Student: The target is the UPF0201 protein Smar_1235, from Thermoprotei.

Target sequence: MLKITVTARINPTEDDRKVIKAIENVFNGEITLINEDDEYKRVEGFSTRLESLGKLYNLIRIEQIVPAVRSLLYKRLRGNIITFMLHKQAAYVGKISFVDGDNESPLGAIRFSIESNDPKRIIDWLAPGKHTPSDRRNRPLPDEL

Starting minibinder sequence: MSKRFKHAKKILKWYVKHRKDYPVELLKDFINDIAKNLKAENEEEKKEAKKMIEEALKEVEEGQ

The two are predicted to dock like this:
């Protein structure tokens, strides 16, 4: 079982197409725009397929931050759920930057929630360690999640 | 001062403070989105909004 949810608030001062683009640069799944009230909207992404994280996988390698991401993902693992935040404006230009409550911008962040029966397989695939076996660095099969 | 106006002021300060983290043209793009969507409630807010936007654009340009 694999469930991936991605969300970002659209503030009244933002262009909603740009917020959607930011999510699409880091996530490849079903996108829904939700009106919350007269001034605020929310973008929601959903997927049950690991392929929706493929852009994130590539960006982690392009930016050469695998060890840092691995450490962060383990700190963000609670039970079967991994949660983390990406900088919204960096994602808009095709870059990844992880944020927390100390450096989250006033516009908010792109929030990921990854629920899996084996979340450590997902971490090993996204951000393998020095001692991660080579078969665990490969994309896991759907029945392994 | 409206909640939208206070929020826009906070965002503009953030962009100026962090301007080295962005290409200047991207900052201008986002600042102009704020200007486009900022709703001033009276003439004093309208004048202050124009001043804030112009100053923010100038600072991000000069910070390059």
């Amino acid at each position: 079982m694999l469930k991936i949810t991605v969300t970002a608030r659209i503030n009244p001062t933002e262009d909603d197409r740009k917020v959607i683009k930011a999510i699409e640069n880091v996530f490849n799944g079903e996108i829904t725009l939700i009106n919350e009230d007269d001034e605020y909207k929310r973008v929601e992404g959903f997927s049950t397929r690991l392929e929706s994280l493929g852009k994130l996988y590539n960006l982690i390698r392009i930016e050469q931050i695998v060890p840092a991401v691995r450490s962060l993902l383990y700190k963000r693992l609670r039970g079967n759920i991994i949660t983390f935040m990406l900088h919204k404006q960096a994602a808009y230009v095709g870059k990844i930057s992880f944020v927390d409550g100390d450096n989250e911008s006033p516009l908010g962040a792109i929030r990921f929630s990854i629920e899996s029966n084996d979340p450590k397989r997902i971490i090993d695939w996204l951000a393998p360690g020095k001692h991660t076996p080579s078969d665990r660095r490969n994309r896991p099969l759907p029945d392994e999640l | 001062m409206s909640k939208r106006f206070k929020h826009a002021k906070k965002i503009l300060k953030w962009y100026v403070k962090h301007r080295k983290d962005y290409p200047v043209e991207l900052l201008k793009d986002f600042i102009n989105d704020i200007a486009k969507n900022l709703k001033a409630e009276n003439e004093e807010e309208k004048k202050e909004a124009k001043k804030m936007i112009e100053e923010a654009l100038k600072e991000v340009e000069e910070g390059q």

Tutor: Every structure and every effect of a substitution discussed here is a computed prediction, not a measurement.

Student: The first trial puts His7Lys and Asn32Gln into the binder. Is the prediction better, worse or a tie?

Tutor: Worse. His7, in the binder's first helix, grazes target Asn11, Thr13, Pro106 and Leu107, while Asn32, in the second, has no lasting contact. The variant cannot be placed reliably on the target. Location makes position 7 the likelier cause, but the two changes are not separated.

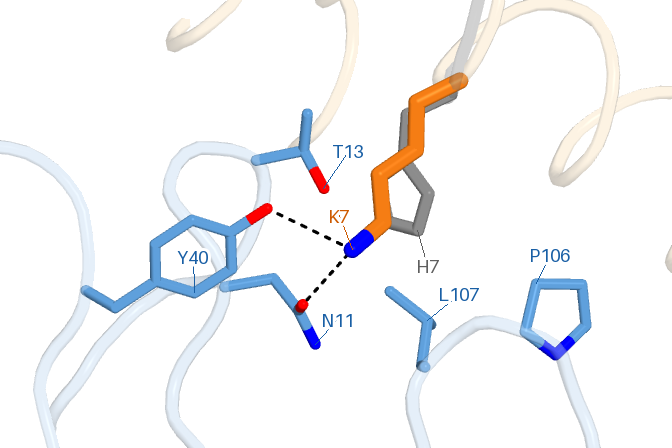
His7Lys near target Asn11, Thr13, Pro106 and Leu107, with the old side chain gray, the new one orange and target residues blue. Each close-up shows one of several predicted models, with close polar atoms joined by dashes; the text goes by what most predictions agree on, which may be fewer bonds.

Student: Could Tyr15Gly with Asp33Tyr cost the binder some of its grip?

Tutor: Yes, the predicted grip loosens greatly, and the binding arrangement becomes uncertain. Binder Asp33, in helix 2, forms a salt bridge with target Lys18, despite lying near the target's negative Asp15. Tyrosine cannot supply that charge. Binder Tyr15 only brushes target Gln89 and Leu107, though a flexible glycine there may also weaken helix 1.

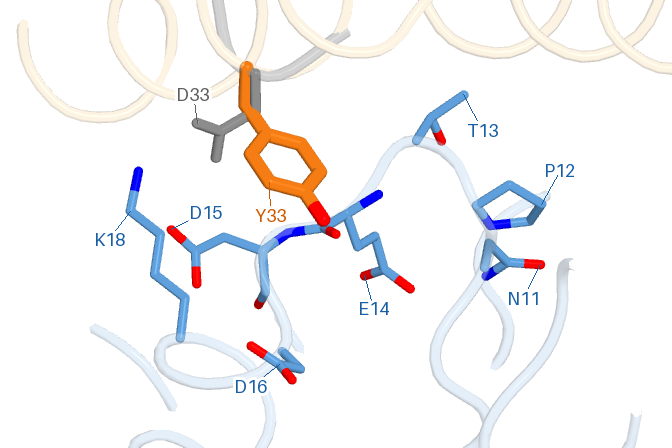
Asp33Tyr overlaid on the earlier design's pose, near target Asp15 and Lys18.

Student: How does predicted affinity change with Arg4Leu and Ile11Leu?

Tutor: It falls. In helix 1, Arg4 rests against target Pro12, and Ile11 against target Pro106 and Leu107. Leucine branches differently from isoleucine and may fit that nonpolar patch less well, but there is no trustworthy pose to show which substitution matters.

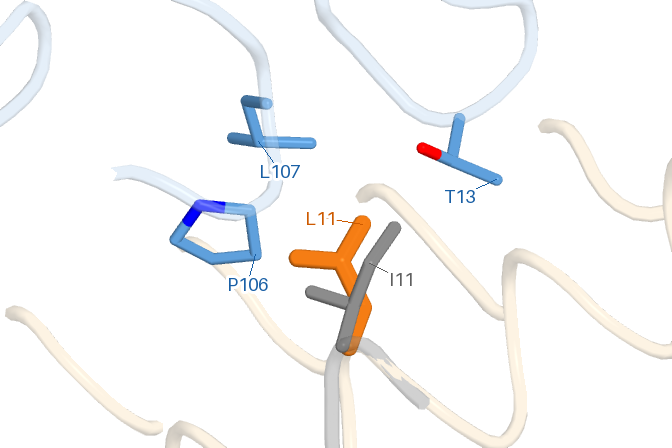
Ile11Leu beside target Thr13, Pro106 and Leu107.

Student: Is Lys10Val with Asp33Tyr predicted to be better, worse or level?

Tutor: Far worse, with no dependable placement. Binder Lys10, in helix 1, normally lies against target Pro106, and valine has less reach. Both trials containing Asp33Tyr fare very badly, which points toward the loss of the salt bridge to target Lys18.

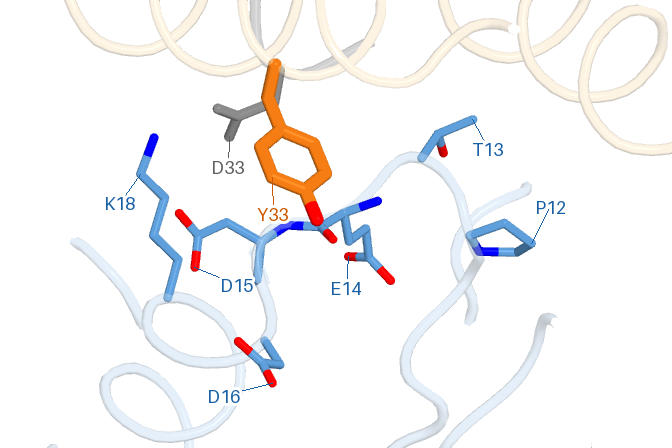
Asp33Tyr superimposed on the earlier pose, with target Glu14, Asp15, Asp16 and Lys18.

Student: Might Tyr15Lys, Tyr22Phe and Asp29Ser loosen the binder's hold?

Tutor: Yes, the modelled hold weakens and the pose is unresolved. Tyr22, in the binder's loop, touches target His87 and Gln89 and hydrogen-bonds to the histidine. Asp29, in helix 2, also pairs with target Lys18. Phenylalanine lacks the hydroxyl and serine the charge, so either could matter, as could the new lysine.

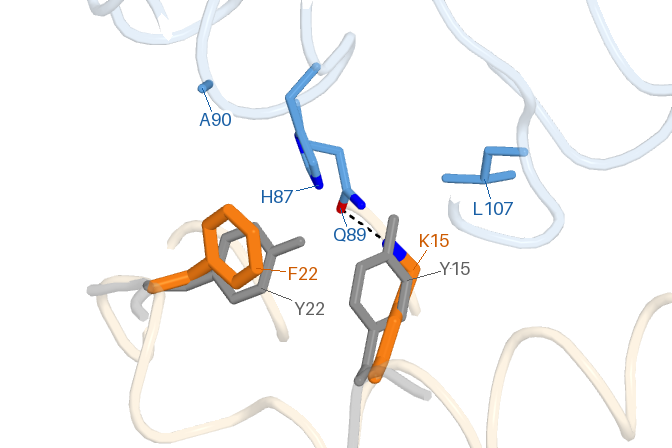
Tyr22Phe and Tyr15Lys near target His87, Gln89, Ala90 and Leu107.

Student: Describe what Trp14Tyr and Tyr15Leu do to predicted affinity.

Tutor: It drops. Binder Trp14 lays its broad ring on target Ser105 and Pro106, while the neighboring Tyr15 sits at the edge of the interface. Shrinking both may leave too little surface against the target, although the new contacts are too uncertain to read.

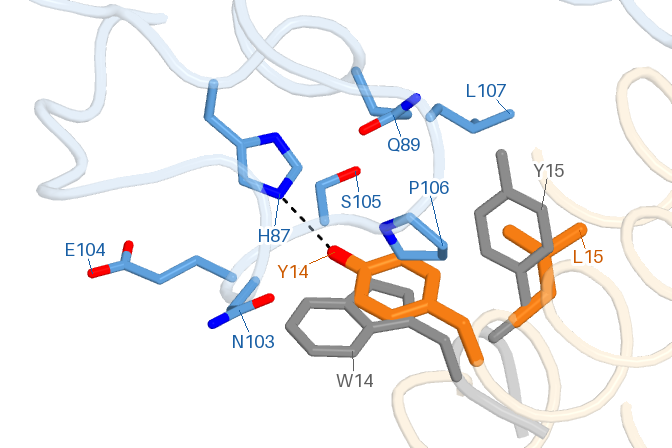
Trp14Tyr and Tyr15Leu with target Gln89, Ser105, Pro106 and Leu107.

Student: How would you tag Arg4Phe with Asn37Lys: better, worse or tie?

Tutor: A predicted tie. Binder Phe4 keeps the contact with target Pro12 and adds Thr13, and binder His7 now meets Pro12 too. In helix 2, Asn37 hydrogen-bonds to the backbone of target Thr13, whereas Lys37 bonds to that of Glu14 and touches both. The rearrangement brings no net gain and is not kept.

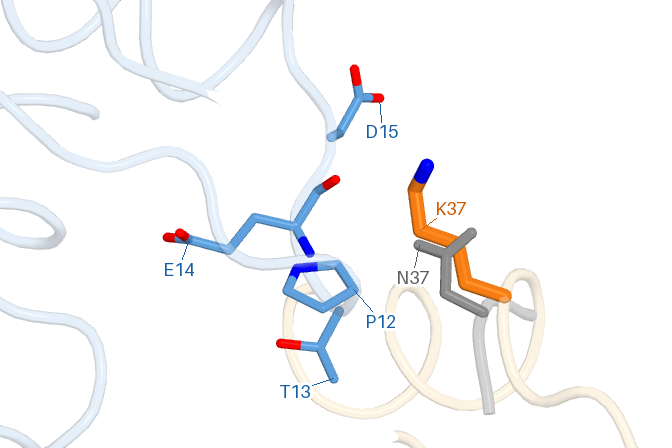
Asn37Lys beside target Pro12, Thr13, Glu14 and Asp15.

Student: Could Trp14Tyr with Ile53Val cost any grip?

Tutor: No, the predicted grip stays about as before, so the starting sequence remains the working design. Binder Tyr14 still covers target Ser105 and Pro106 and adds a hydrogen bond to His87, perhaps offsetting its smaller ring. Position 53, in helix 3, makes no stable contact either way. Since tyrosine is tolerated here, Tyr15Leu looks the likelier cause of the earlier drop.

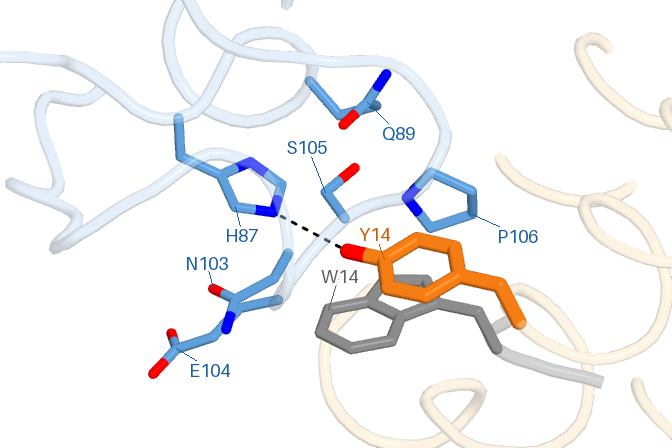
Trp14Tyr among target His87, Gln89, Ser105 and Pro106.

Student: What happens to predicted affinity with Trp14Tyr and Ile34Val?

Tutor: It rises, and this becomes the working design. Binder Tyr14 lies on target Ser105 and Pro106, and Val34, in helix 2, touches target Thr13 as isoleucine does. Elsewhere, binder His7 settles against target Pro12, and binder Tyr15 against target Leu107. The smaller valine may let helix 1 seat more closely, but it is never tried alone.

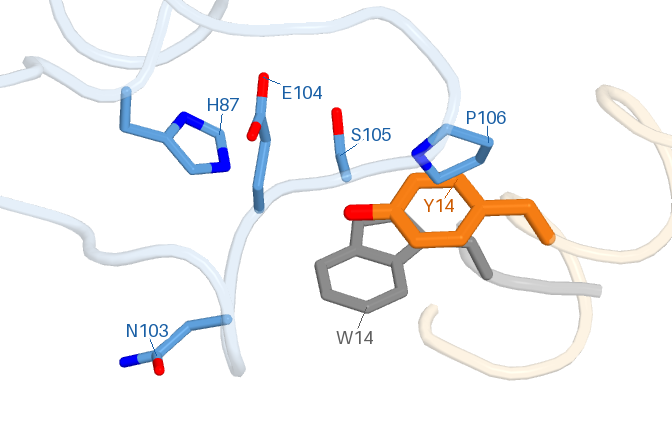
Trp14Tyr next to target His87, Ser105 and Pro106.

Student: On that design, do Arg4Lys, Ile11Val and Pro23Ala come out better, worse or tied?

Tutor: Tied in the prediction, so they are left behind. In the working design, Arg4 touches target Pro12 and forms a salt bridge with Glu39; Lys4 merely touches Glu39. Binder Val11 keeps target Pro106 and Leu107, and loop position 23 stays unengaged. Binder His7 gains contact with Pro106, and Tyr14 bonds to target His87, while Asn37 loses its bond to target Thr13. These shifts may cancel.

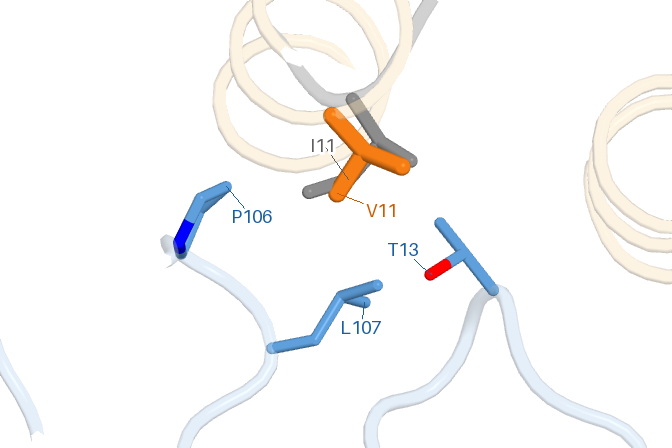
Ile11Val facing target Thr13, Pro106 and Leu107.

Student: Would Tyr22Glu with Asn37Thr weaken the grip?

Tutor: Yes, the computed grip is far weaker, with no clear pose. Glutamate replaces the binder ring lying against target His87 and Gln89 with a charge. Threonine may be too short to copy Asn37's bonds to the backbone of target Thr13 and Glu14. Either could be responsible.

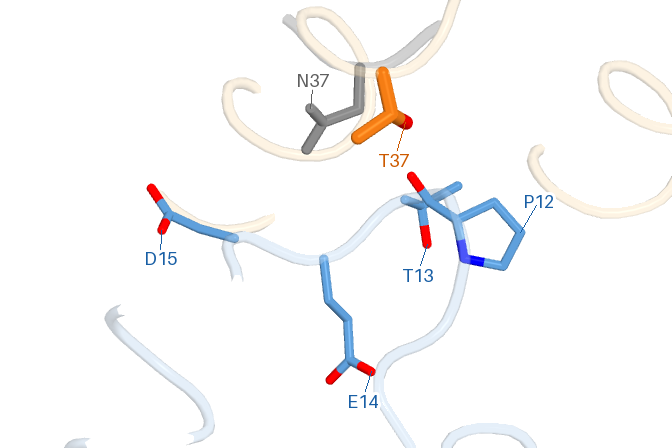
Asn37Thr laid onto the earlier pose, beside target Thr13 and Glu14.

Student: Describe the predicted effect of Phe30Val, Val34Ala and Lys36Arg.

Tutor: Predicted affinity falls steeply, and the binder's placement becomes doubtful. All three sit in helix 2. Phe30 presses on target Gln89 and Tyr92, and Val34 on target Thr13, while Lys36 has no consistent partner. Trimming both nonpolar side chains plausibly leaves gaps in the interface.

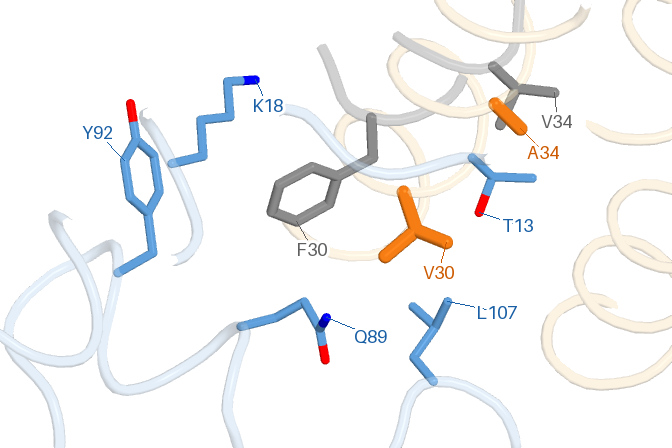
Phe30Val and Val34Ala with target Thr13, Lys18, Gln89 and Tyr92.

Student: Better, worse or tie for Lys10Met with Asp33Phe?

Tutor: Far worse by prediction, again without a reliable pose. Binder Lys10 only skims target Pro106 in this working design, so suspicion falls on position 33. Like tyrosine, phenylalanine puts a bulky, uncharged ring where a small acid pairs with target Lys18.

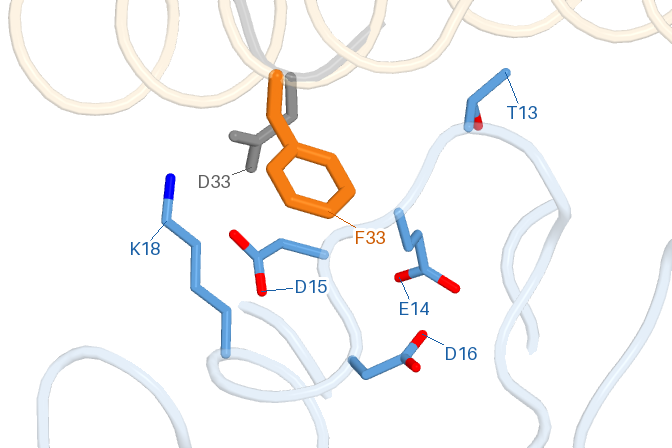
Asp33Phe overlaid on the earlier pose, near target Asp15 and Lys18.

Student: Could His7Tyr, Ile11Val and His18Met cost the binder some grip?

Tutor: No, the predicted grip tightens greatly, and all three enter the working design. Binder His7 touches target Asn11, Pro12 and Thr13, hydrogen-bonding to the last. Tyr7 keeps touching Asn11 and Thr13 but bonds to the backbone of target Pro106, spanning two target loops. Binder Met18, also in helix 1, reaches target Gln89, where histidine has no steady contact, and Val11 stays on target Pro106 and Leu107.

Around them, binder Tyr14 bonds to target His87, Tyr22 shifts onto target Ala90 and Phe30 meets target Lys18, while Arg4 loses its salt bridge. Ile11Val is part of an earlier tie, so Tyr7 and Met18 are the likelier contributors, though neither is isolated.

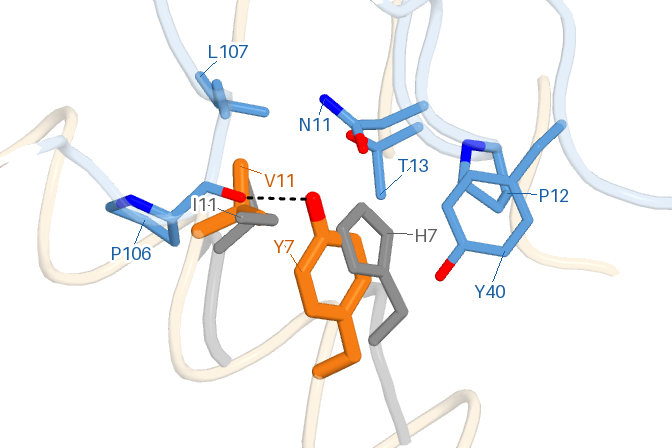
His7Tyr and Ile11Val among target Asn11, Thr13, Pro106 and Leu107.

Student: Where does predicted affinity go with Lys10Glu, Asp21Pro and Tyr22Leu?

Tutor: Sharply down. Binder position 10 loses target Pro106, as does Val11, and Tyr7's backbone bond disappears. Leu22 only grazes the region around target Ala90 where tyrosine rests. New contacts from binder Tyr14 to target Leu107 and binder Tyr15 to target Gln89 do not compensate. Position 21 has no regular target partner, but proline could distort the end of helix 1.

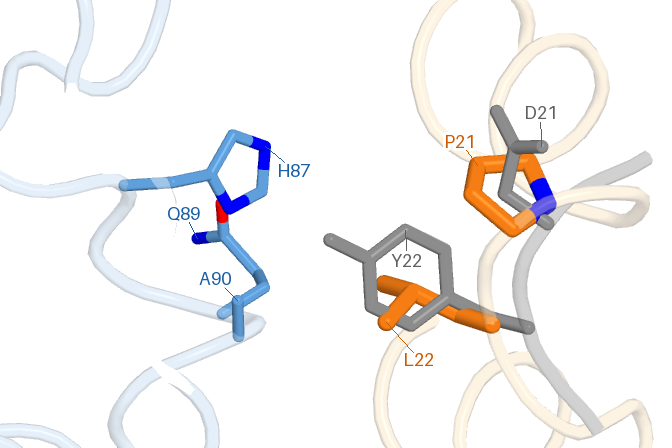
Tyr22Leu and Asp21Pro with target His87, Gln89 and Ala90.

Student: Which tag fits Tyr22Leu with Leu57Lys: better, worse or tie?

Tutor: Worse, as modelled. Binder Leu22 keeps target Ala90 and adds Gln89, which binder Tyr15 also reaches, so the contacts do not explain the decline. Position 57, in helix 3, does not engage the target; a charge there might disturb the binder's own packing.

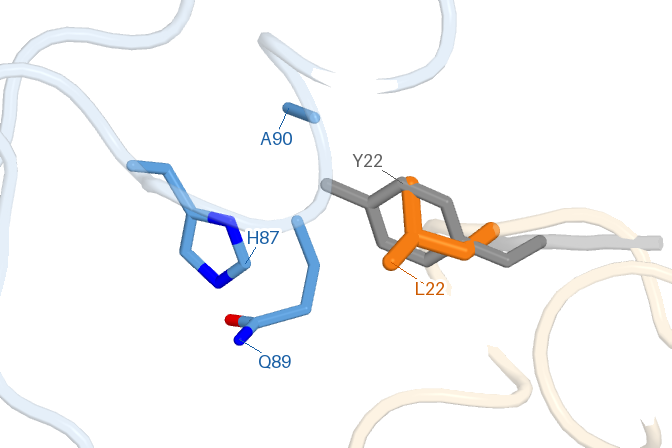
Tyr22Leu beside target His87, Gln89 and Ala90.

Student: Might Lys9Ile and Lys10Glu reduce the hold?

Tutor: Yes, the expected hold loosens. Binder position 9 stays out of the interface, and Glu10 still touches target Pro106. Binder Arg4 regains its salt bridge to target Glu39, while Phe30 loses target Lys18. Both variants with Glu10 decline, so the charge reversal may be unfavorable, though no contact shows why.

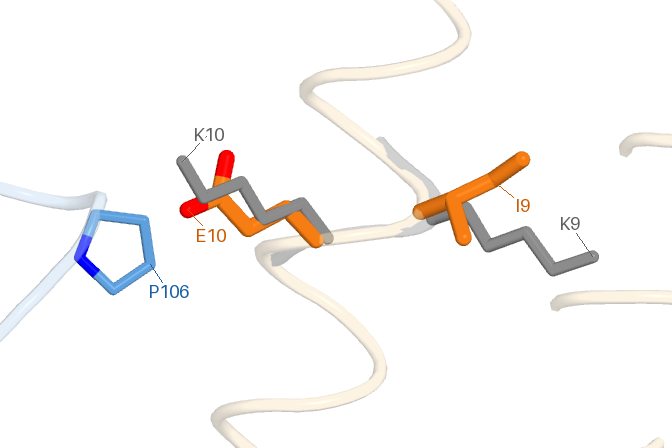
Lys10Glu and Lys9Ile with target Pro106.

Student: Describe the change in predicted affinity from Tyr7Lys, Tyr22Leu and Val34Gly.

Tutor: It falls a long way, and no convincing pose emerges. The binder gives up the ring linking target Thr13 and Pro106, the ring on target Ala90 and the valine against Thr13. Glycine may also destabilize helix 2. The blame cannot be divided among them.

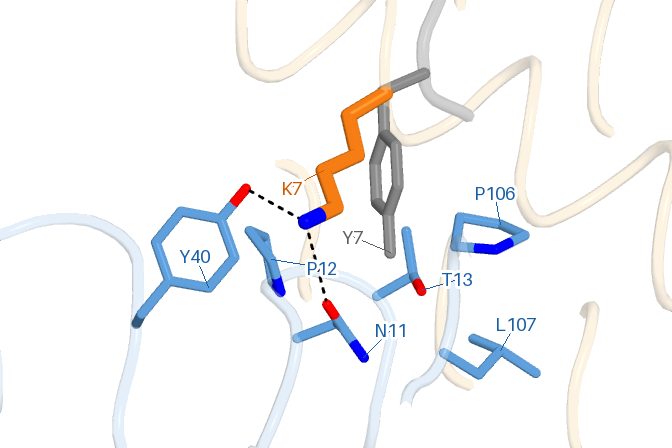
Tyr7Lys near target Asn11, Thr13 and Pro106.

Student: And is Tyr14Asp with Asp29Thr better, worse or a tie?

Tutor: Far worse in the prediction, with the placement uncertain. Aspartate probably cannot cover target Ser105 and Pro106 or reach His87 as binder Tyr14 does, and threonine cannot replace Asp29's salt bridge to target Lys18. Both losses may count.

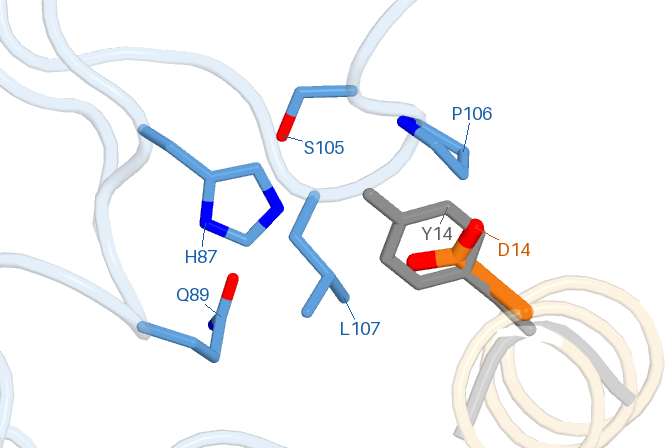
Tyr14Asp among target His87, Ser105 and Pro106.

Student: Which design is best overall?

Tutor: The working design carrying His7Tyr, Ile11Val, Trp14Tyr, His18Met and Ile34Val. It is predicted to bind far better than the start, with a confidently modelled interface.

Final sequence: MSKRFKYAKKVLKYYVKMRKDYPVELLKDFINDVAKNLKAENEEEKKEAKKMIEEALKEVEEGQ

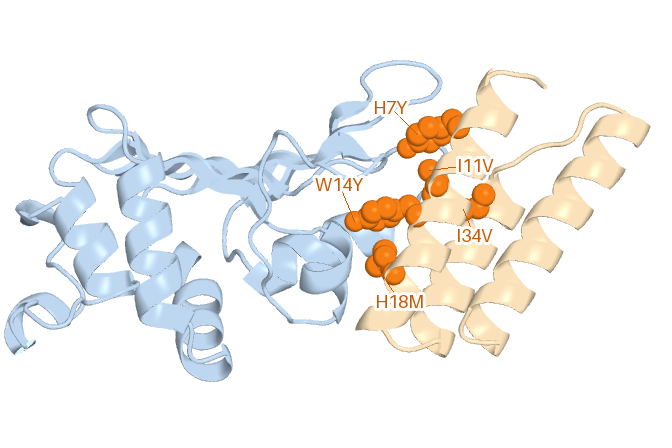
The whole final complex, with the target pale blue, the binder pale orange and side chains that differ from the start as orange spheres.

Student: So what does this target want from a binder?

Tutor: Substitutions always come in groups here, so each preference is an inference. Along helix 1, the predictions favor side chains that gather around target Pro106 and Leu107: tyrosine at 7 for a backbone hydrogen bond, lysine at 10, valine or isoleucine at 11, and aromatic rings at 14 and 15, with Tyr14 also reaching target His87. Binder Met18, Tyr22, Leu26 and Phe30 supply nonpolar bulk against the target helix bearing Gln89, Ala90, Tyr92 and Val93.

Along helix 2, they favor aspartates at 29 and 33 to pair with target Lys18, valine at 34 against target Thr13, and a hydrogen-bond donor such as Asn37 for the target backbone from Pro12 to Glu14. They disfavor variants with aromatic rings at 33, lysine at 7, acids at 10, 14 or 22, or other replacements for Tyr22, and those that cut Phe30 and Val34 down to smaller side chains.